Designing a minibinder for a LarC family nickel insertion protein

The target is a LarC family nickel insertion protein from the Terrabacteria group, possibly a single domain of it.

Target sequence: MGETLYLDCSSGISGDMFVASLLDLGADETVLRKVLSSVPVKGFEVEIKRVKKSGLDACDFLVALDSDHENHDHDMEYLHGRHHEKYSHEEHSHEEHSHEEHHHDGHDHFHGKSGHIHTHAHSEHEHRGLTEVCEIIEASAATEHAKTLAARIFEVLAEAEAKAHGTSPDNVHFHEVGAVDSIADILAAAVCVDDLGIEEIIIPELYEGRGTVRCQHGLLPIPVPAVANIVNKHHIRVHTTDVTGELVTPTGAAIAAALRTGERLPESFYIKRIGLGAGKRDYDTAGIVRAMLIERER

Starting binder sequence: SKKEKEREKTEEELKEIFKKIFKLFRELFKNKDDDTKKKIIKEAEELYDKLERLLKKAKKNGNKKGLRLVKVLLRFLKALKKEASN

Predicted complex (target, then binder):
Amino acid sequence: MGETLYLDCSSGISGDMFVASLLDLGADETVLRKVLSSVPVKGFEVEIKRVKKSGLDACDFLVALDSDHENHDHDMEYLHGRHHEKYSHEEHSHEEHSHEEHHHDGHDHFHGKSGHIHTHAHSEHEHRGLTEVCEIIEASAATEHAKTLAARIFEVLAEAEAKAHGTSPDNVHFHEVGAVDSIADILAAAVCVDDLGIEEIIIPELYEGRGTVRCQHGLLPIPVPAVANIVNKHHIRVHTTDVTGELVTPTGAAIAAALRTGERLPESFYIKRIGLGAGKRDYDTAGIVRAMLIERER
Amino acid sequence: SKKEKEREKTEEELKEIFKKIFKLFRELFKNKDDDTKKKIIKEAEELYDKLERLLKKAKKNGNKKGLRLVKVLLRFLKALKKEASN
């Protein structure tokens, strides 16, 4: 009989908050670091530390991207032109009218960085579709179960992003989906769930803010299109807060949609363990995801 | 060009199988009764047969991307069957 996780998302959810909450819950950091170091993609480092958030002692999980990637592909504050990256798959098809070949959406959209330098690196500036990301996951040192969980999360995320942009999962702005930090966050989430032996995940609803958020394509409404697509397709209840700002990220919504087994808490339960994962932005919330291992009976 | 079109066709069919496999995972995740499990195992066996045909096509056409994707999909299909058999 596996563990039951209750995930309290009253302050929103992101990939890093989810991972941090499971690390604080007791997921094995050594196992996680081993898997992440085995990924055949370079350009990131993992930072795990204790922080205070709203006076609470919590875990912070950070995928620190190579500053070479950051400087090359995006402005940290304005990820305008993710689509205009225009990376195409030059080796893919070449037919008589095949002149679209260098469609590259190759901006990594996410980052401010400490200086890890790849002076002559074959840094992989190539864009990655869903299938290429799944190949990367398969090559990792994760367990078969963790690989399956990670692929499920990516499939949800890629489908939602593709729908938002009117394209296929392999053609979406895959620098967002296949970016190094997305791969690391999602694989880390899957590894932690697997390591903790979690077989049931109860998430009653997602708590979202209001307004707009700036992205590379201008201002987007909150929930952002990918999140709206996820909660619509997967029938996830959304609780609207009075907070201005994005509380639910696409990665956070995808984790919930792919891994949630139920939305209803038992009438009564015991709490076995608690873990707190801190978010990086300051909103008028507690700013944490709270993960609890629970027992229904006894 | 002909070979290139065959590669594209094979890759499109593999992406459709990818979607189907993960749809079946979602279905299994939400409903674990015996009838659902039996249905999923049957569908997984049908997808396995389709992957075998696409493997032969990918080998014939020198489709390295297709071969890698078939390997990934076979592993996920094995995982799906294992989960449905529990």

Every structure and binding outcome here is computed, not measured.

With the starting binder as the reference, would changing R to Q at position 26 be a gain or a loss for binding to the target?

Prediction: A loss. In the reference, R26 on the binder's first helix forms a salt bridge with the target's E155, despite lying near the positive K233. The mutant cannot be placed reliably on the target. Glutamine is polar but uncharged, so losing the salt bridge is the likely cost. R26 stays.

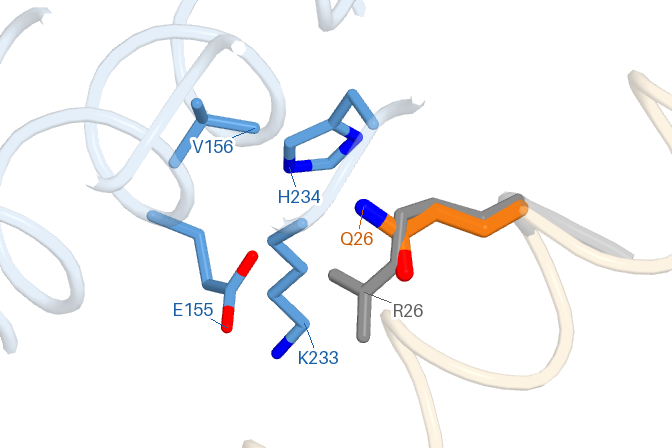
R to Q at position 26, overlaid on the reference pose near the target's E155 and K233, with the old side chain gray, the new one orange and target residues blue. The close-ups each come from a single predicted structure, whose polar contacts are dashed; the text follows the consensus of the predictions, so the two can differ.

If we introduced K to R at position 19, F to E at 29, K to R at 30 and V to L at 72, should we expect the binder to improve?

Prediction: Yes, improvement expected. The binder's F29 lay against the target's R152 and L259 through T261. E29 only grazes R152 and R260, but its negative charge may suit these arginines. On the third helix, V72 met the target's E135 and E138, while the longer L72 meets C134 and E138. Positions 19 and 30 make no lasting contact before or after, and the binder's R75 gains a hydrogen bond to the target's T148. No single change can take the credit, and all four enter the new reference.

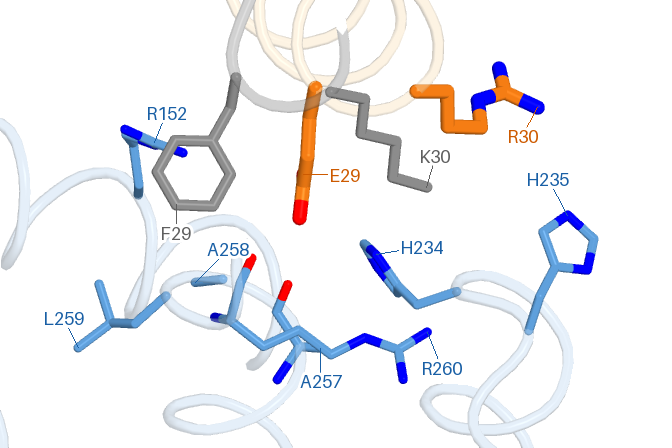
F to E at position 29 and K to R at 30, with the target's R152, L259 and R260.

Does combining R to L at position 26, E to L at 29, R to L at 75 and A to V at 79 favour binding or disfavour it?

Prediction: Strongly disfavours it, and no dependable binding mode emerges. The binder's R26 and R75 formed salt bridges with the target's E155 and E138, respectively, and R75 also hydrogen bonded to T148 and the E144 backbone. Leucine can do neither job. The binder's E29 and A79 made only light contact, so the lost arginines are the likelier cause. The reference stands.

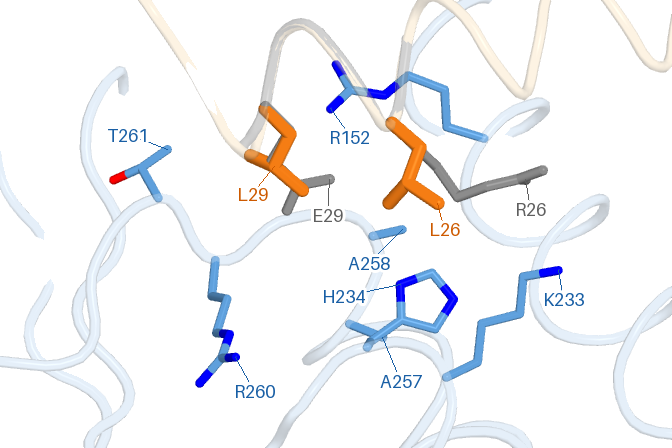
R to L at position 26 and E to L at 29, overlaid on the reference pose near the target's R152, K233 and H234.

Would E to Q at position 29, R to K at 30, K to S at 65 and R to E at 75 together be a gain or a loss for binding?

Prediction: A large loss, with the binder's placement left uncertain. In the reference, binder positions 29, 30 and 65 touch the target lightly or not at all. The charge reversal at 75 is the main suspect, since it would put an acid beside the target's E138 where there was a salt bridge. None of the changes is kept.

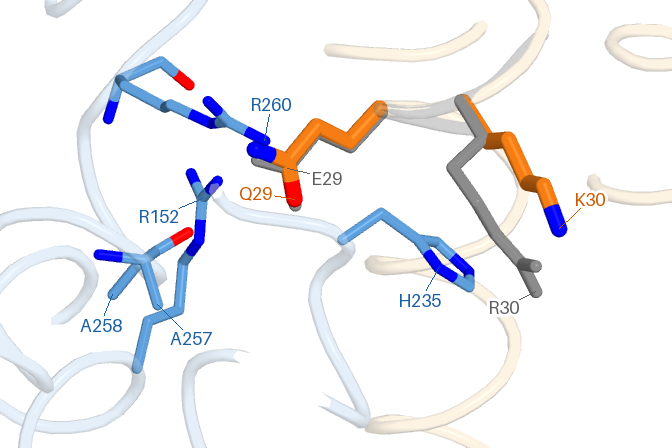
E to Q at position 29 and R to K at 30, overlaid on the reference pose near the target's R152 and R260.

If we changed only F to L at position 22, should we expect the binder to improve?

Prediction: No, expect a steep decline. The binder's F22 rests on a target helix, against A151, R152 and E155, and the leucine mutant finds no convincing pose. Although two of those residues are charged, their side chains have hydrocarbon stems that a flat ring can cover. Leucine is also hydrophobic but probably lacks the reach and shape. F22 stays.

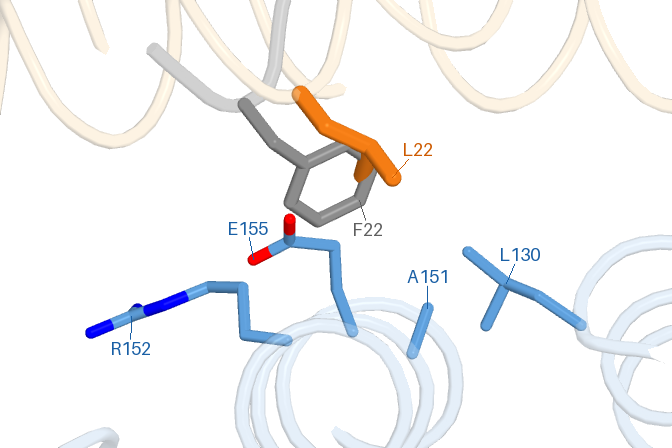
F to L at position 22, with the target's A151, R152 and E155.

Does F to M at position 18 favour binding or disfavour it?

Prediction: Favours it. Both side chains reach from the binder's first helix to the target's L130 and C134, so the contacts alone do not explain the gain. Flexible methionine may fit this hydrophobic patch more comfortably than a rigid ring. The mutant becomes the reference.

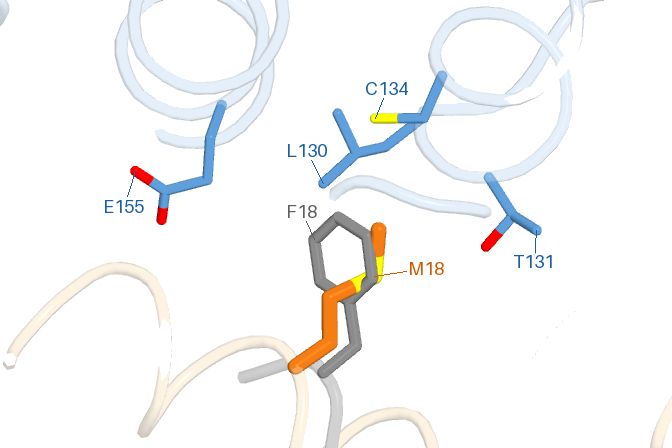
F to M at position 18, with the target's L130 and C134.

Would F to W at position 22, F to N at 25, R to D at 30 and L to M at 72 be a gain or a loss for binding?

Prediction: A large loss, and the binder moves on the target. W22 keeps the target's E155 but trades A151 and R152 for A158, E159 and P169. F25 covered the target's T148 and R152, whereas N25 hydrogen bonds to E155. D30 makes no lasting contact, and M72 spreads from the target's E138 to C134, I137 and A151. The binder's R26 also loses its salt bridge. Replacing both phenylalanines plausibly unseats the first helix, and the new contacts do not appear to compensate. The reference is unchanged.

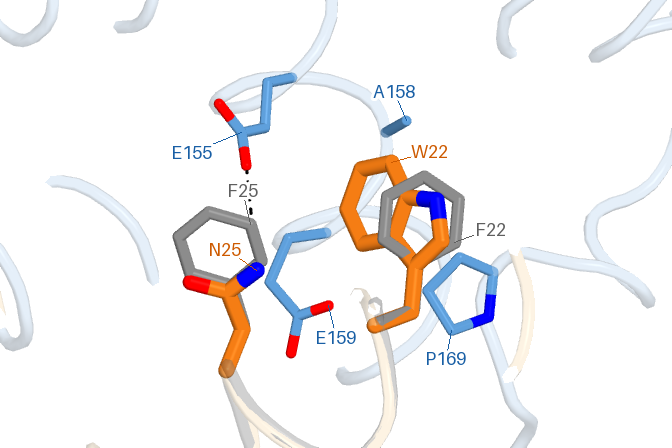
F to W at position 22 and F to N at 25, with the earlier binder overlaid on the mutant's pose near the target's E155, A158, E159 and P169.

If we introduced K to I at position 15, R to E at 26, F to L at 76 and E to F at 83, should we expect the binder to improve?

Prediction: No, expect a large decline, with a displaced pose. I15 only brushes the target's D170, which K15 leaned on, and E26 gives up the salt bridge to the target's E155. F76 lay against the target's C134 and A151, but the smaller L76 just grazes T148. The binder's R75 also loses its hydrogen bonds. F83 makes fuller contact with the target's H145, apparently too little to offset the rest. All four changes are dropped.

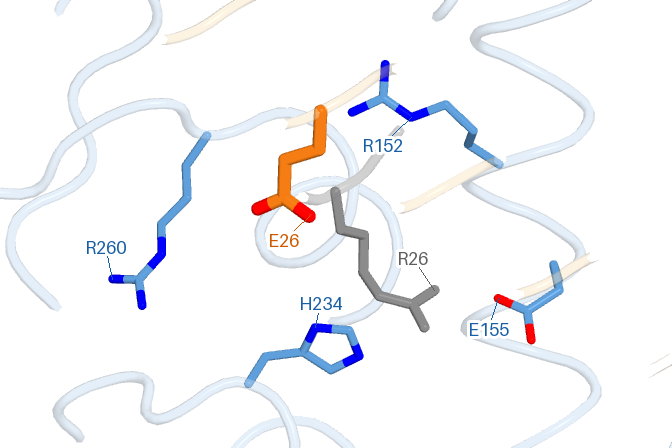
R to E at position 26, with the target's R152, E155 and H234.

Does R to N at position 19 with R to Y at 75 favour binding or disfavour it?

Prediction: Strongly disfavours it, leaving no trustworthy pose. The binder's R19 has no stable partner in the reference, which points toward position 75. Tyrosine can donate a hydrogen bond, but it cannot replace arginine's charge beside the target's E138. Neither change is kept.

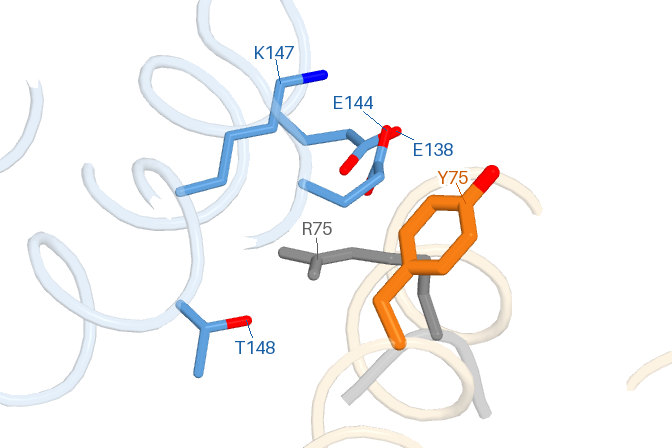
R to Y at position 75, with the target's E138, E144 and T148.

Would R to F at position 19, R to K at 30, L to H at 69 and L to H at 72 be a gain or a loss for binding?

Prediction: A large loss, with no well-defined complex. The binder's L69 brushed the target's T131 and L72 sat against E138, while the two arginines made no close contact. Rigid, polar histidines may fit this target helix less well than leucines, though their effect cannot be separated from the other changes. The reference stands.

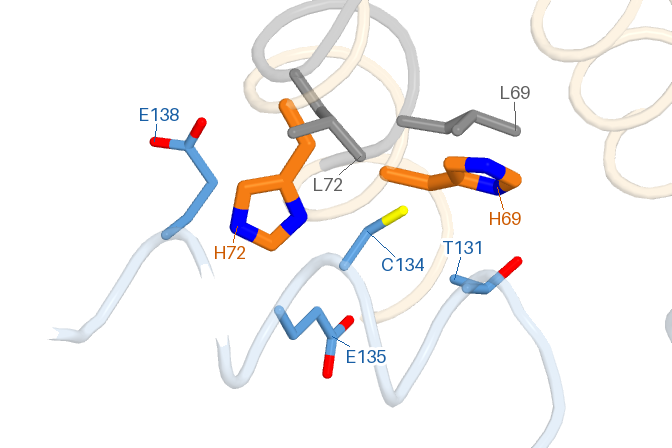
L to H at positions 69 and 72, with the target's T131, C134, E135 and E138.

If we introduced F to K at position 22 and F to L at 25, should we expect the binder to improve?

Prediction: No, expect a sharp decline, with no reliable docking. Together these binder rings cover the target's T148, A151, R152 and E155. Lysine might seem a partner for E155, but it would also bring positive charge near R152, and neither replacement offers a broad, flat face. Both phenylalanines stay.

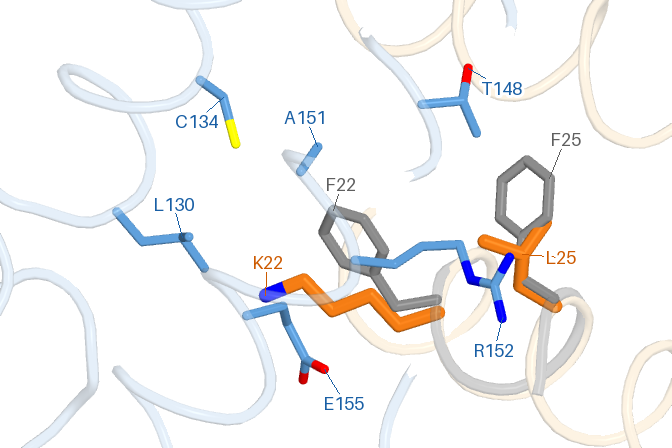
F to K at position 22 and F to L at 25, overlaid on the reference pose near the target's T148, A151, R152 and E155.

Does R to K at position 75 favour binding or disfavour it?

Prediction: Disfavours it. K75 keeps the salt bridge with the target's E138, but loses arginine's hydrogen bonds to T148 and the E144 backbone, along with its snug fit against E138 and E144. Charge alone seems insufficient here, and arginine's longer reach and branched tip probably supply the rest. R75 stays.

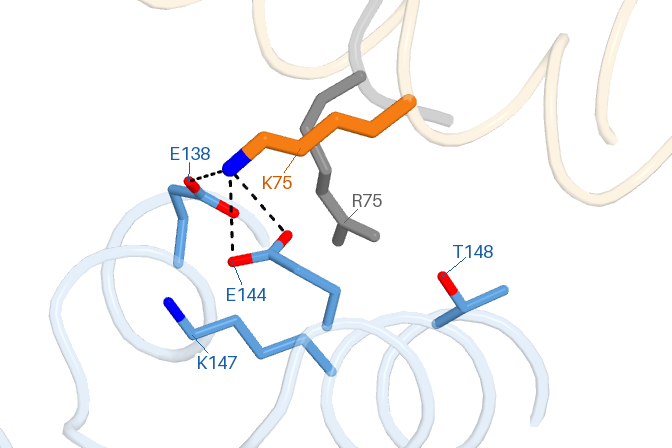
R to K at position 75, with the target's E138, E144 and T148.

Would K to R at position 15, F to Y at 25, R to E at 68 and A to G at 79 be a gain or a loss for binding?

Prediction: A large loss, and the mutant's position is unresolved. The binder's R68 formed a salt bridge with the target's E135, which E68 would be expected to repel. Tyrosine adds a hydroxyl to the ring covering the target's T148 and R152, and glycine tends to weaken helices. Any of these could contribute, as could the bulkier R15 beside the target's D170. The reference is retained.

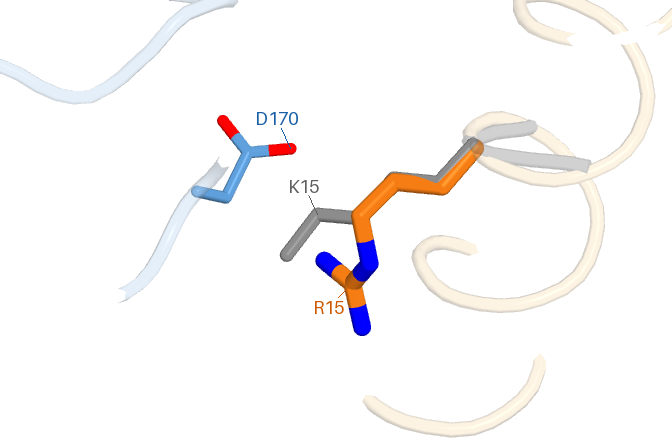
K to R at position 15, overlaid on the reference pose near the target's D170.

If we introduced F to Y at position 22 and R to Y at 30, should we expect the binder to improve?

Prediction: No, expect a large decline, again without a credible pose. The binder's R30 merely lay near the target's like-charged R260, whereas F22 fitted against A151, R152 and E155. That site may have no room or partner for a hydroxyl, although the change at 30 could share the blame. Both are discarded.

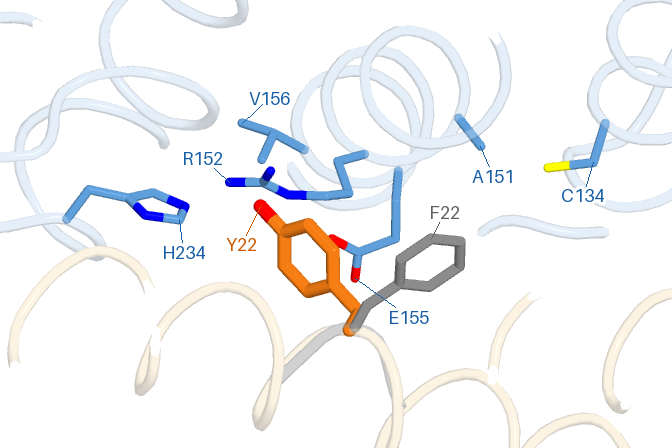
F to Y at position 22, overlaid on the reference pose near the target's A151, R152 and E155.

Does K to F at position 15 with E to K at 16 favour binding or disfavour it?

Prediction: Strongly favours it. The binder's K15 contacted only the target's D170, while F15 also reaches the hydrophobic L130 and P169. Position 16 makes no lasting contact either way, so the ring is the likelier source of the gain. The binder's M18 and R19 now meet the target's E155. Meanwhile R26 loses its salt bridge there and R75 its backbone hydrogen bond, so these interactions appear dispensable in this mutant. It becomes the reference.

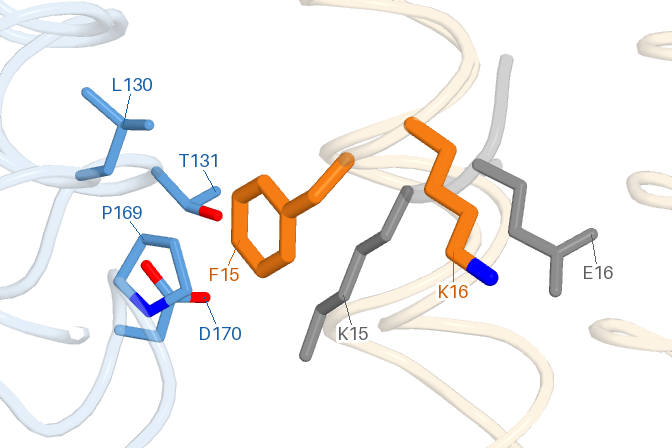
K to F at position 15 and E to K at 16, with the target's L130, P169 and D170.

Would F to L at position 15 be a gain or a loss for binding?

Prediction: A loss. L15 still touches the target's D170 but no longer L130 or P169. The binder's R26 and R68 also lose contact with the target's A258 and T131, respectively. This isolated change suggests that the site needs the ring's span as well as its hydrophobicity. F15 stays.

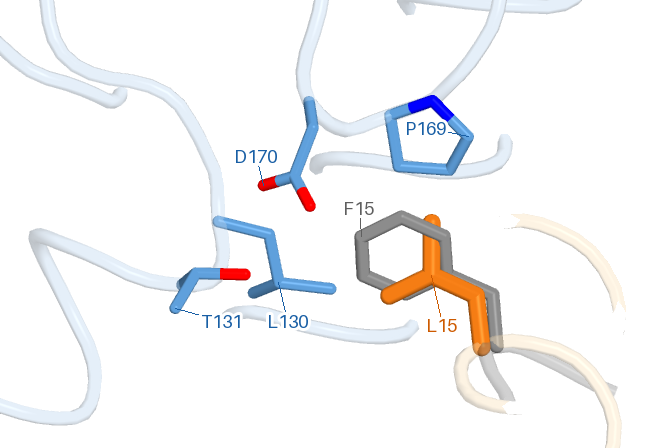
F to L at position 15, with the target's L130, P169 and D170.

If we paired F to L at position 15 with L to V at 69, should we expect the binder to improve?

Prediction: No, expect a large decline. Of the ring's target partners, L15 now keeps only P169. V69 still meets the target's T131, as L69 did, but the binder's R68 loses T131 and L72 loses E135. The drop exceeds that for L15 alone, suggesting that the shorter, less helix-friendly valine adds a cost. Neither change is kept.

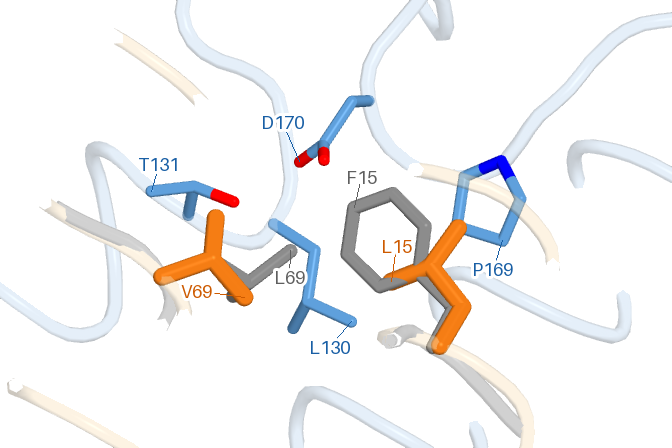
F to L at position 15 and L to V at 69, with the target's L130, T131, P169 and D170.

The best design, predicted to bind far better than the start and with a confidently modelled interface, carries F15, K16, M18, R19, E29, R30 and L72.

Final binder sequence: SKKEKEREKTEEELFKIMRKIFKLFRELERNKDDDTKKKIIKEAEELYDKLERLLKKAKKNGNKKGLRLVKLLLRFLKALKKEASN

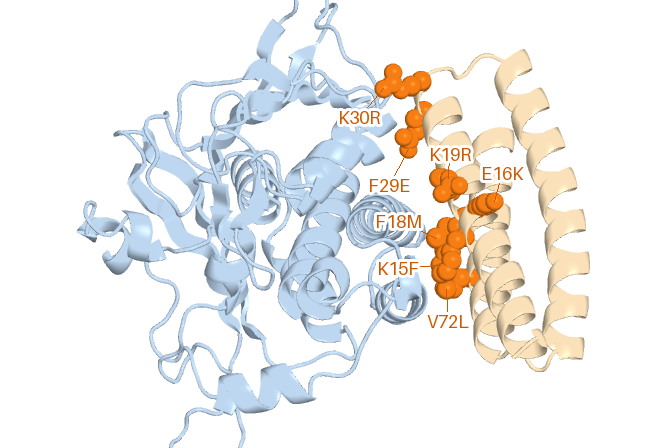
The final complex, with the target pale blue, the binder pale orange and side chains that differ from the start as orange spheres.

The predictions favour a hydrophobic stripe on the binder's first helix: phenylalanine at 15 across the target's L130, P169 and D170, methionine at 18 beside L130, and phenylalanines at 22 and 25 over T148, A151, R152 and E155. Single changes support the choices at 15, 18 and 22, while 25 was only varied in combination. In the final model, the binder's E29 and R30 add salt bridges to the target's R152 and E263, respectively. Arginine is preferred to glutamine at 26, though that test preceded the loss of its salt bridge.

On the third helix, the predictions favour positive side chains facing the target's acids, most clearly arginine at 75 against E138. The binder's R68 pairs with the target's E132 and E135, and K65 with E132 and D170. Leucines at 69 and 72 and phenylalanine at 76 supply hydrophobic contact, though none was changed alone.

The predictions argue against shrinking the rings at 15 and 22, placing acids at 26, 68 or 75, and assuming that a similar residue will do. Lysine falls short at 75, and every mutant that replaces F22 fares far worse in the models.